# Fitting a minibinder to an ABM domain-containing protein

A glutamine projects from a helix of the target, an ABM domain-containing protein, with an amide that can both donate and accept hydrogen bonds. The site around it includes helices bearing charged and hydrophobic side chains, and a row of strand arginines.

Target sequence: MQTTTPTGTLAFTVTWEAKPGEVPALTEIVRRFLPLARQESGTQLLTVQQDAADPGKFLFYEIFDDEAAFAAHQEMPHFRELILEQALPRLLKRERTRYTPL

Starting minibinder, 90 residues: MSDRELAEAFVAELRRRVRERKAAGELDDAAMGRIAEEVVEEFGLDRRQVALAVDLVEYHDAEDGDPAEFRRLMRRLAERFREARERRAR

Every structure and binding outcome here is a computational prediction, not a measurement.

The glutamine is target Q74, and the binder faces it with helices 3 and 4. Each variant is built on and compared with the working design, meaning the best so far, which is initially the starting sequence.

## Around target Q74 and E75

Q: How does the variant with R47S, R72Q, R76Q and R80K compare with the working design? Binder R47 lies against target R80, binder R72 pairs with target E67, binder R76 hydrogen-bonds to target Q74, and the binder's own R80 pairs with target E75.

A: Its predicted affinity falls far short, and no reliable binding pose emerges. Disturbing several polar links on helix 4 is a plausible cause, but no single replacement can be blamed.

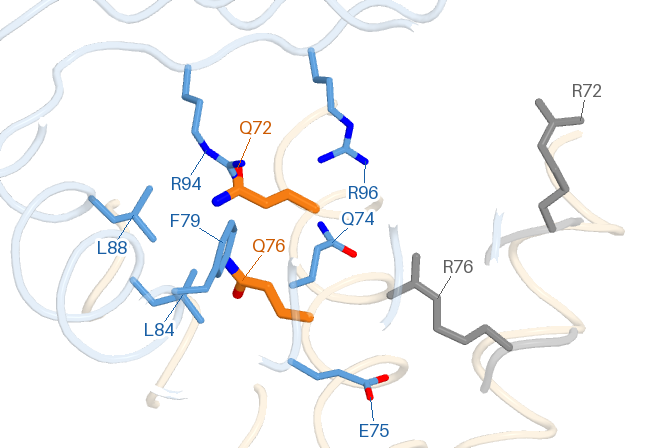
R76Q and R72Q overlaid on the working design's pose near target Q74 and E75, with old side chains gray, new ones orange and target residues blue. These views use one predicted model apiece and draw its polar contacts as dashes; a bond that most other predictions lack is treated as absent in the text.

Q: Is A51R worth synthesizing for tighter binding? This helix 3 alanine nestles against target Q74 and F79.

A: No, it is predicted to bind far worse. The binder cannot be placed with confidence, probably because a long, charged arginine does not fit a space suited to a methyl group.

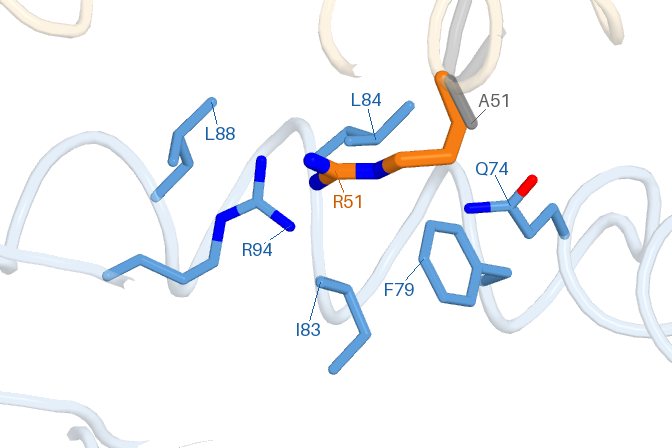
A51R superimposed on the working design's pose beside target Q74, F79 and L84.

Q: Do A51N, D55W, E69W and R76Q strengthen binding? Binder A51, D55 and R76 all meet target Q74, while binder D55 and E69 form salt bridges with target R96 and R98, respectively.

A: No, modelled binding gets much weaker, and the new contacts are uncertain. Tryptophans cannot make those salt bridges, and the added bulk may also crowd the interface.

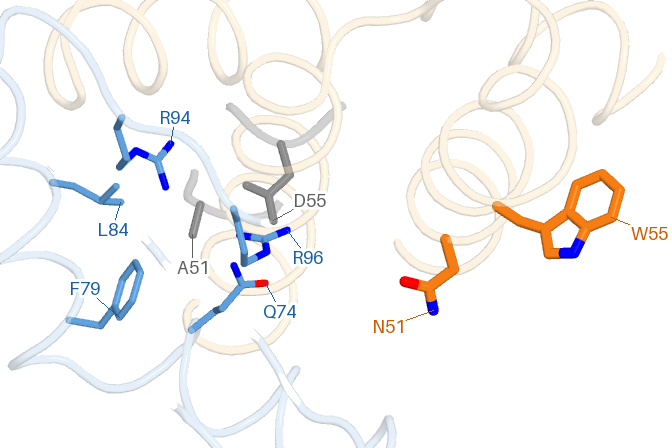
D55W and A51N overlaid on the working design's pose near target Q74, F79 and R96.

Q: How does the variant with D55S and R72E measure up? Binder D55 links target Q74 and R96, and binder R72 rests against target E67 and R98.

A: It is expected to bind far less well, and finds no dependable pose. Serine lacks the charge to pair with target R96, while the new glutamate could repel target E67. Either or both may matter.

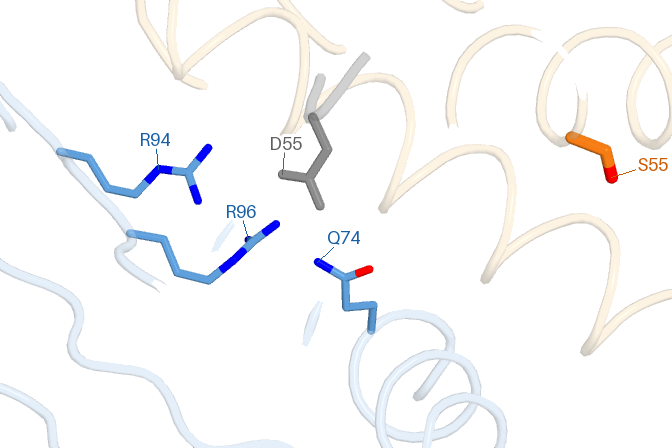
D55S placed on the working design's pose with target Q74, R94 and R96.

Q: Is R48E worth making? The original arginine, on helix 3, leans against target E75.

A: No, predicted binding is far worse, with no clear bound arrangement. Reversing the charge would put one carboxylate beside another, so repulsion from target E75 is a likely explanation.

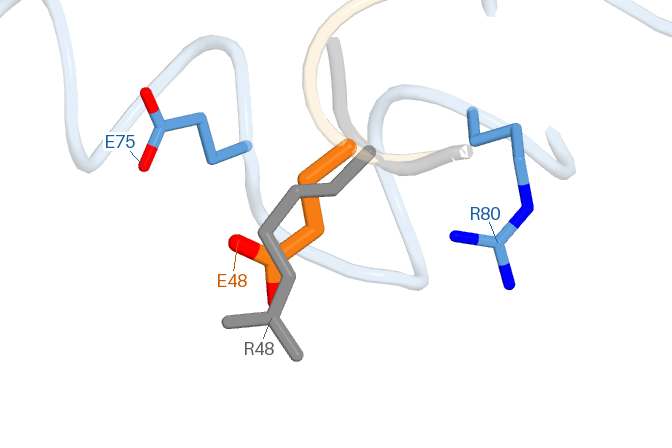
R48E overlaid on the working design's pose beside target E75 and R80.

Q: Do Q49T and A51G tighten binding? On helix 3, Q49 hydrogen-bonds to target E75, and A51 touches target Q74 and F79.

A: No, computed binding weakens greatly, and the pose is unresolved. Threonine may be too short to keep the hydrogen bond, while glycine gives up a packing methyl and tends to loosen helices.

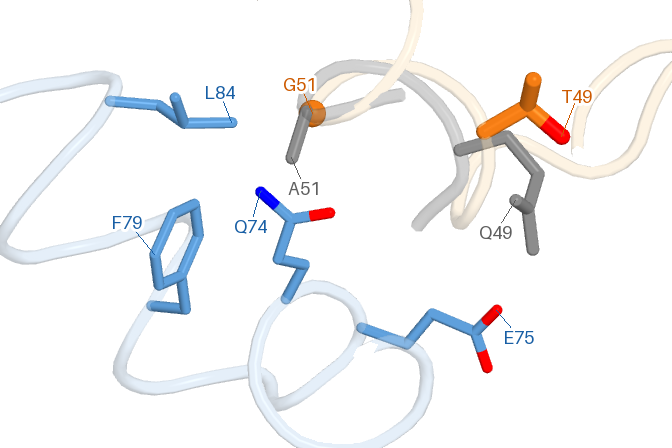
A51G and Q49T with target Q74, E75, F79 and L84.

## The strand arginines and neighboring helices

Q: How does D55P compare with the working design? The aspartate, within helix 3, hydrogen-bonds to target Q74 and pairs with target R96.

A: It falls far short in predicted affinity, and no trustworthy complex results. Proline can make neither side-chain interaction and may also kink the helix, so the loss need not reflect charge alone.

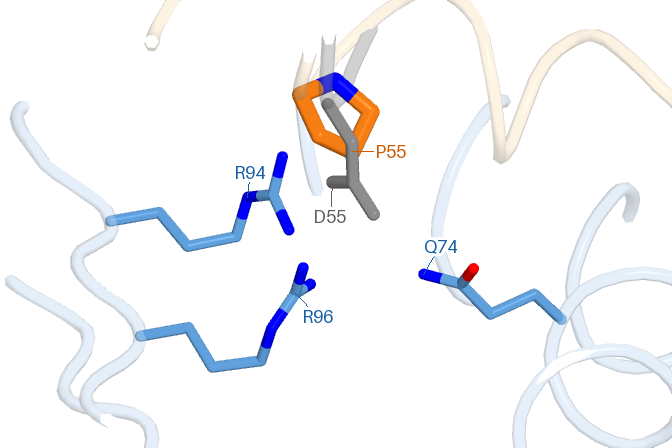
D55P superimposed on the working design's pose near target Q74, R94 and R96.

Q: Is the variant with R47K, A51Q, E69P and R76M worth synthesizing? In that order, the original residues contact target R80, F79, R98 and Q74.

A: No, it is expected to bind far worse, and its placement is uncertain. Although lysine keeps the charge at binder position 47, the other replacements could crowd helix 3, distort helix 4 and remove polar links.

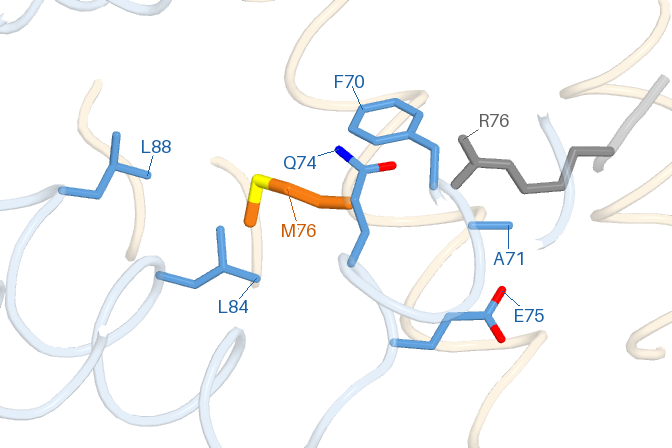
R76M overlaid on the working design's pose near target A71, Q74 and E75.

Q: Does E69V strengthen binding? This helix 4 glutamate forms a salt bridge with target R98 but also sits near the negatively charged target E67.

A: No, predicted binding gets much weaker, leaving no convincing pose. The attraction to target R98 seems to outweigh any repulsion from target E67, though valine's poorer fit in helices may contribute.

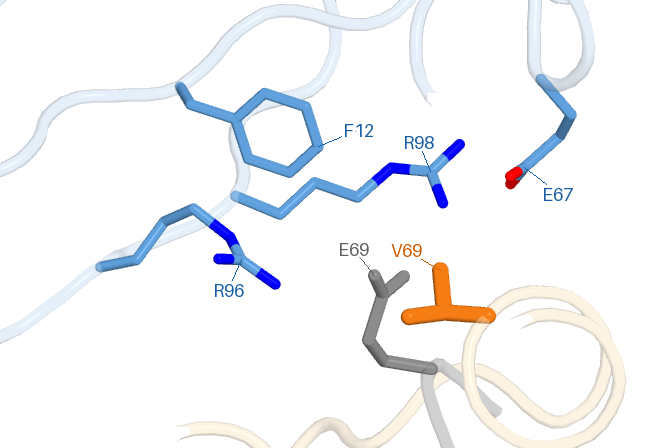
E69V with target F12, E67, R96 and R98.

Q: How does the variant with R47Y, V54Y, D55T and E69D compare? Binder R47 touches target R80, binder V54 grazes target R94, and the two acids pair with target R96 and R98.

A: Its computed affinity is far lower, and it adopts a different pose. Binder Y47 hydrogen-bonds to the backbone of target L84. Binder Y54 lies against target L88 and R94, bonding to the latter's backbone. Binder T55 hydrogen-bonds to target Q74, touches target F79 and R94, and makes a backbone hydrogen bond with target R96. Binder D69 has no lasting partner. These new contacts apparently cannot make up for the original arrangement and its salt bridges.

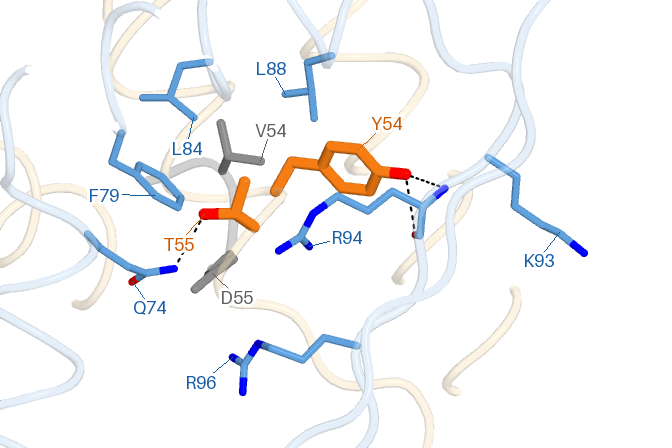
D55T and V54Y with target Q74, F79, L88, R94 and R96.

Q: Is it worth making R47Y, Y59W, E69R and R76D together? Binder Y59 only brushes target R96, while binder R47, E69 and R76 engage target R80, R98 and Q74, respectively.

A: No, the prediction is for far worse binding, without a well-defined pose. An arginine facing target R98 would turn attraction into repulsion, and aspartate may not reach target Q74, but the effects cannot be separated.

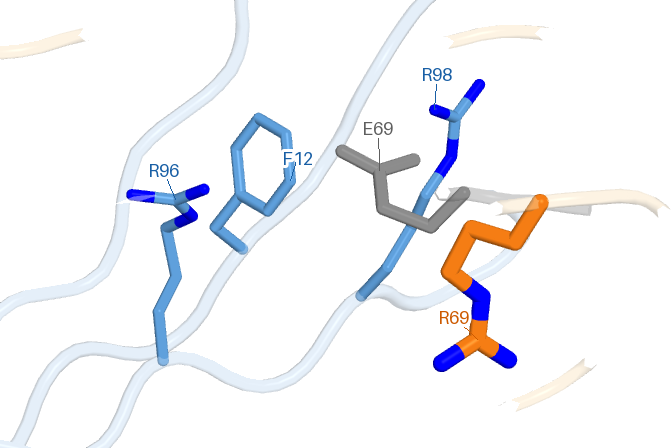
E69R placed on the working design's pose beside target F12, R96 and R98.

Q: Do R47L and D55I strengthen binding? On helix 3, the arginine adjoins target R80, and the aspartate bonds to target Q74 and R96.

A: No, modelled binding is much weaker, and contacts cannot be assigned reliably. Isoleucine offers nothing to the aspartate's polar partners, a likely cost, although the leucine's share is unknown.

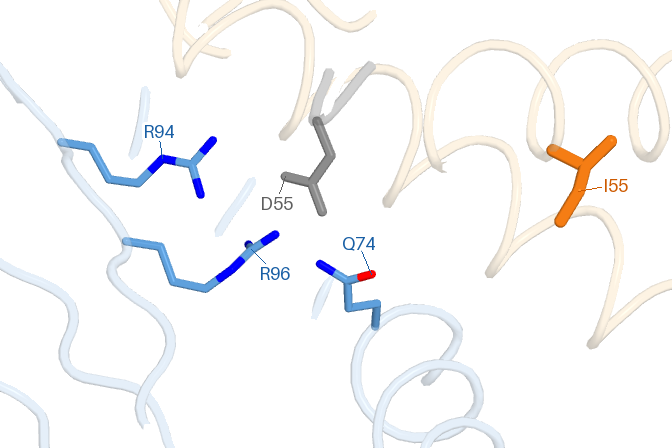
D55I overlaid on the working design's pose with target Q74, R94 and R96.

## Across the site from target R80 to R94

Q: How does the variant with R47Q and E63P compare with the working design? Binder R47 presses against the likewise positive target R80, while binder E63 lies in a loop with no steady target contact.

A: It outperforms the working design in predicted affinity, and both replacements are carried forward. Binder Q47 only skims target R80, which gains a salt bridge with binder E37, and binder D29 now touches target P89. Removing a positive charge may free the target arginine to pair with the acid. Proline might also help by stiffening the loop, so neither replacement earns sole credit.

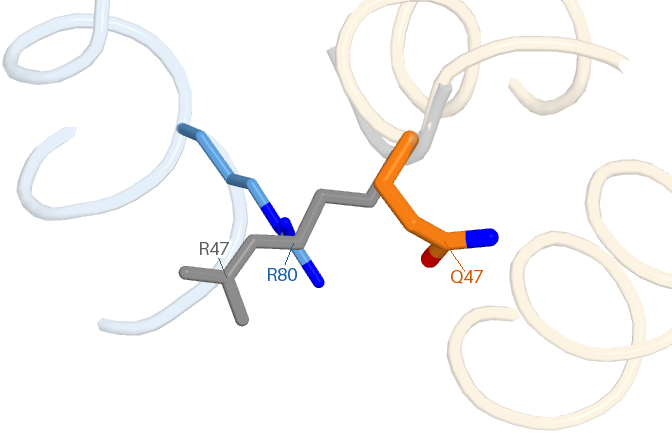
R47Q beside target R80.

Q: Is E58H worth synthesizing for tighter binding? This helix 3 glutamate forms a salt bridge with target R94.

A: Probably not, as predicted binding is about unchanged, and the working design keeps its glutamate. Histidine makes only glancing contact with target R94, which suggests that this salt bridge adds little, perhaps because water competes for both charges.

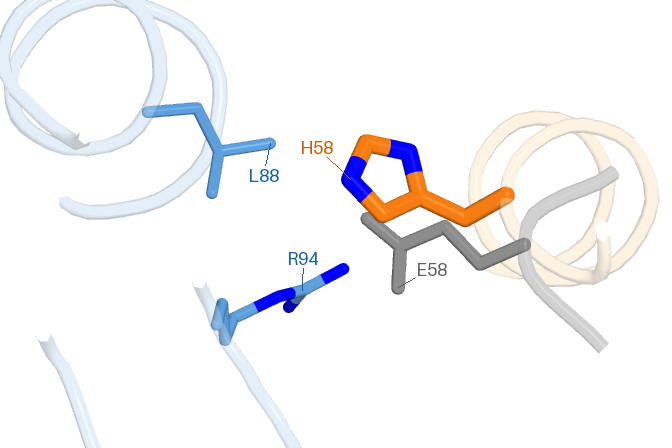
E58H with target L88 and R94.

Q: Do Q49Y, Y59E, L73W and R76M strengthen binding? Binder Q49 and R76 hydrogen-bond to target E75 and Q74, respectively. Binder Y59 grazes target R96, and binder L73 has no regular target partner.

A: No, computed binding gets far weaker, with no credible docking. Losing the original hydrogen bonds could explain this, as could the difficulty of accommodating the new aromatic rings.

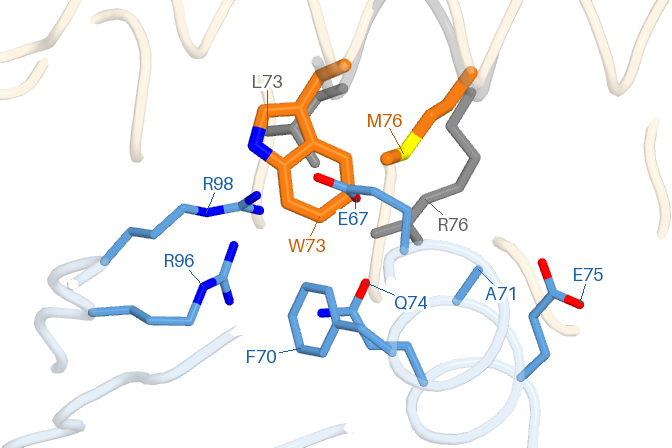
R76M and L73W superimposed on the working design's pose near target F70, A71, Q74 and E75.

## From target L84 through to the strand

Q: How does D29N compare in affinity? In the working design, this helix 2 aspartate rests against target P89.

A: It is predicted to outperform the working design by a wide margin, and is carried forward. Binder N29 hydrogen-bonds to the backbone of target L88 and L91 and sits snugly against the first of these leucines. The likely reason is that asparagine, though similar in size, can donate hydrogen bonds to backbone carbonyls, which a charged aspartate cannot.

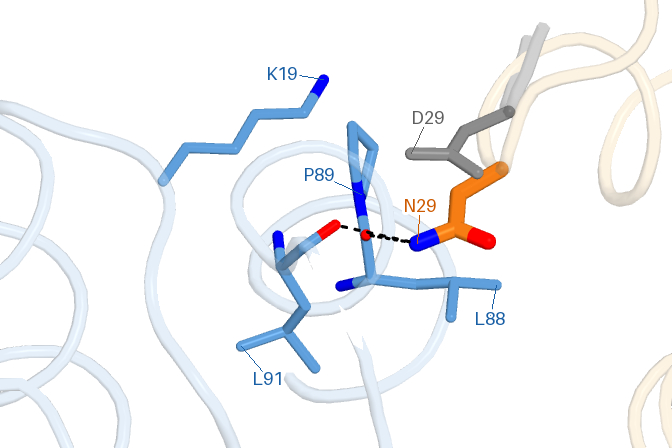
D29N with target L88, P89 and L91.

Q: Is the variant with E58L and E69R worth making? These binder glutamates pair with target R94 and R98, respectively.

A: No, it is expected to bind far worse, and no reliable pose appears. Since E58H is tolerated and E69V is not, the charge reversal opposite target R98 is the stronger suspect, though leucine may add to the loss.

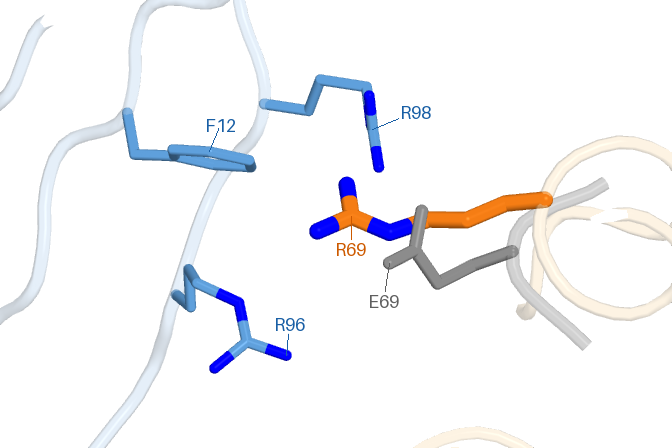
E69R overlaid on the working design's pose near target F12, R96 and R98.

Q: Do F10M, M32K, G33L and R34Q strengthen binding? Binder F10 is in helix 1 and the others are in helix 2, and none consistently touches the target.

A: Yes, predicted binding strengthens, and all four join the working design. Binder L33 settles against target L84 and E85, while binder V50 loses its contact with target L84. Leucine plausibly helps by supplying nonpolar surface and favoring the helix more than glycine does. The other three still lack steady target contacts but could act through the fold, so the gain belongs to the group.

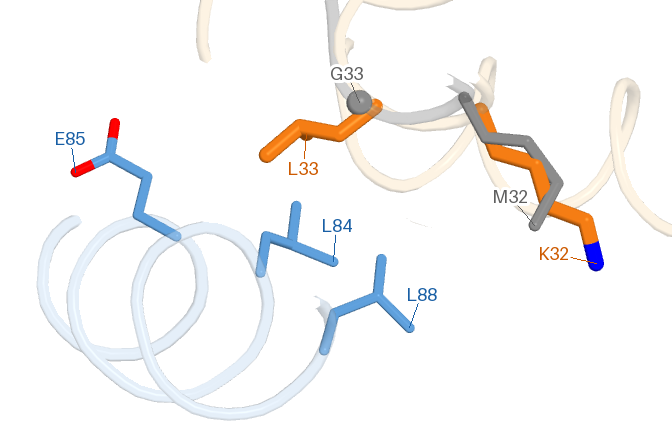
G33L and M32K with target L84, E85 and L88.

## The interface as a whole

The best design overall carries F10M, D29N, M32K, G33L, R34Q, R47Q and E63P. It is predicted to bind far better than the start, with a confidently modelled interface.

Its sequence: MSDRELAEAMVAELRRRVRERKAAGELDNAAKLQIAEEVVEEFGLDQRQVALAVDLVEYHDAPDGDPAEFRRLMRRLAERFREARERRAR

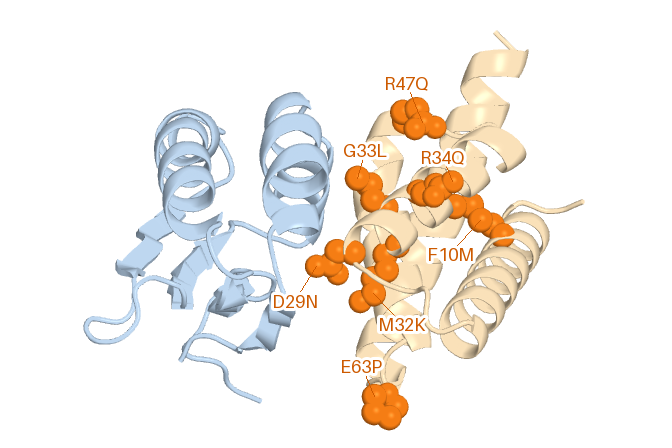
The final complex, with the target pale blue, the binder pale orange and side chains that differ from the start shown as orange spheres.

Around target Q74, the predictions favor a small alanine at binder position 51, an aspartate at 55 that also pairs with target R96, and a retained arginine at 76. They favor a glutamate at binder position 69 for target R98, whereas binder position 58 also tolerates histidine. Binder R48, Q49 and R80 supply positive or hydrogen-bonding partners for target E75. The case for keeping binder Q49, R72, R76 and R80 is less direct, since they change only alongside other residues.

Toward target R80 through L91, the predictions most clearly favor asparagine at binder position 29, bonding to the target backbone. With less certainty about individual credit, they favor a hydrophobic leucine at binder position 33 and a neutral glutamine at 47. In the best design, that glutamine hydrogen-bonds to target R80 while binder E37 pairs with the same arginine.

The predictions argue against bulk at binder position 51, an acid at 48, giving up binder D55 or E69, and proline within the contacting helices.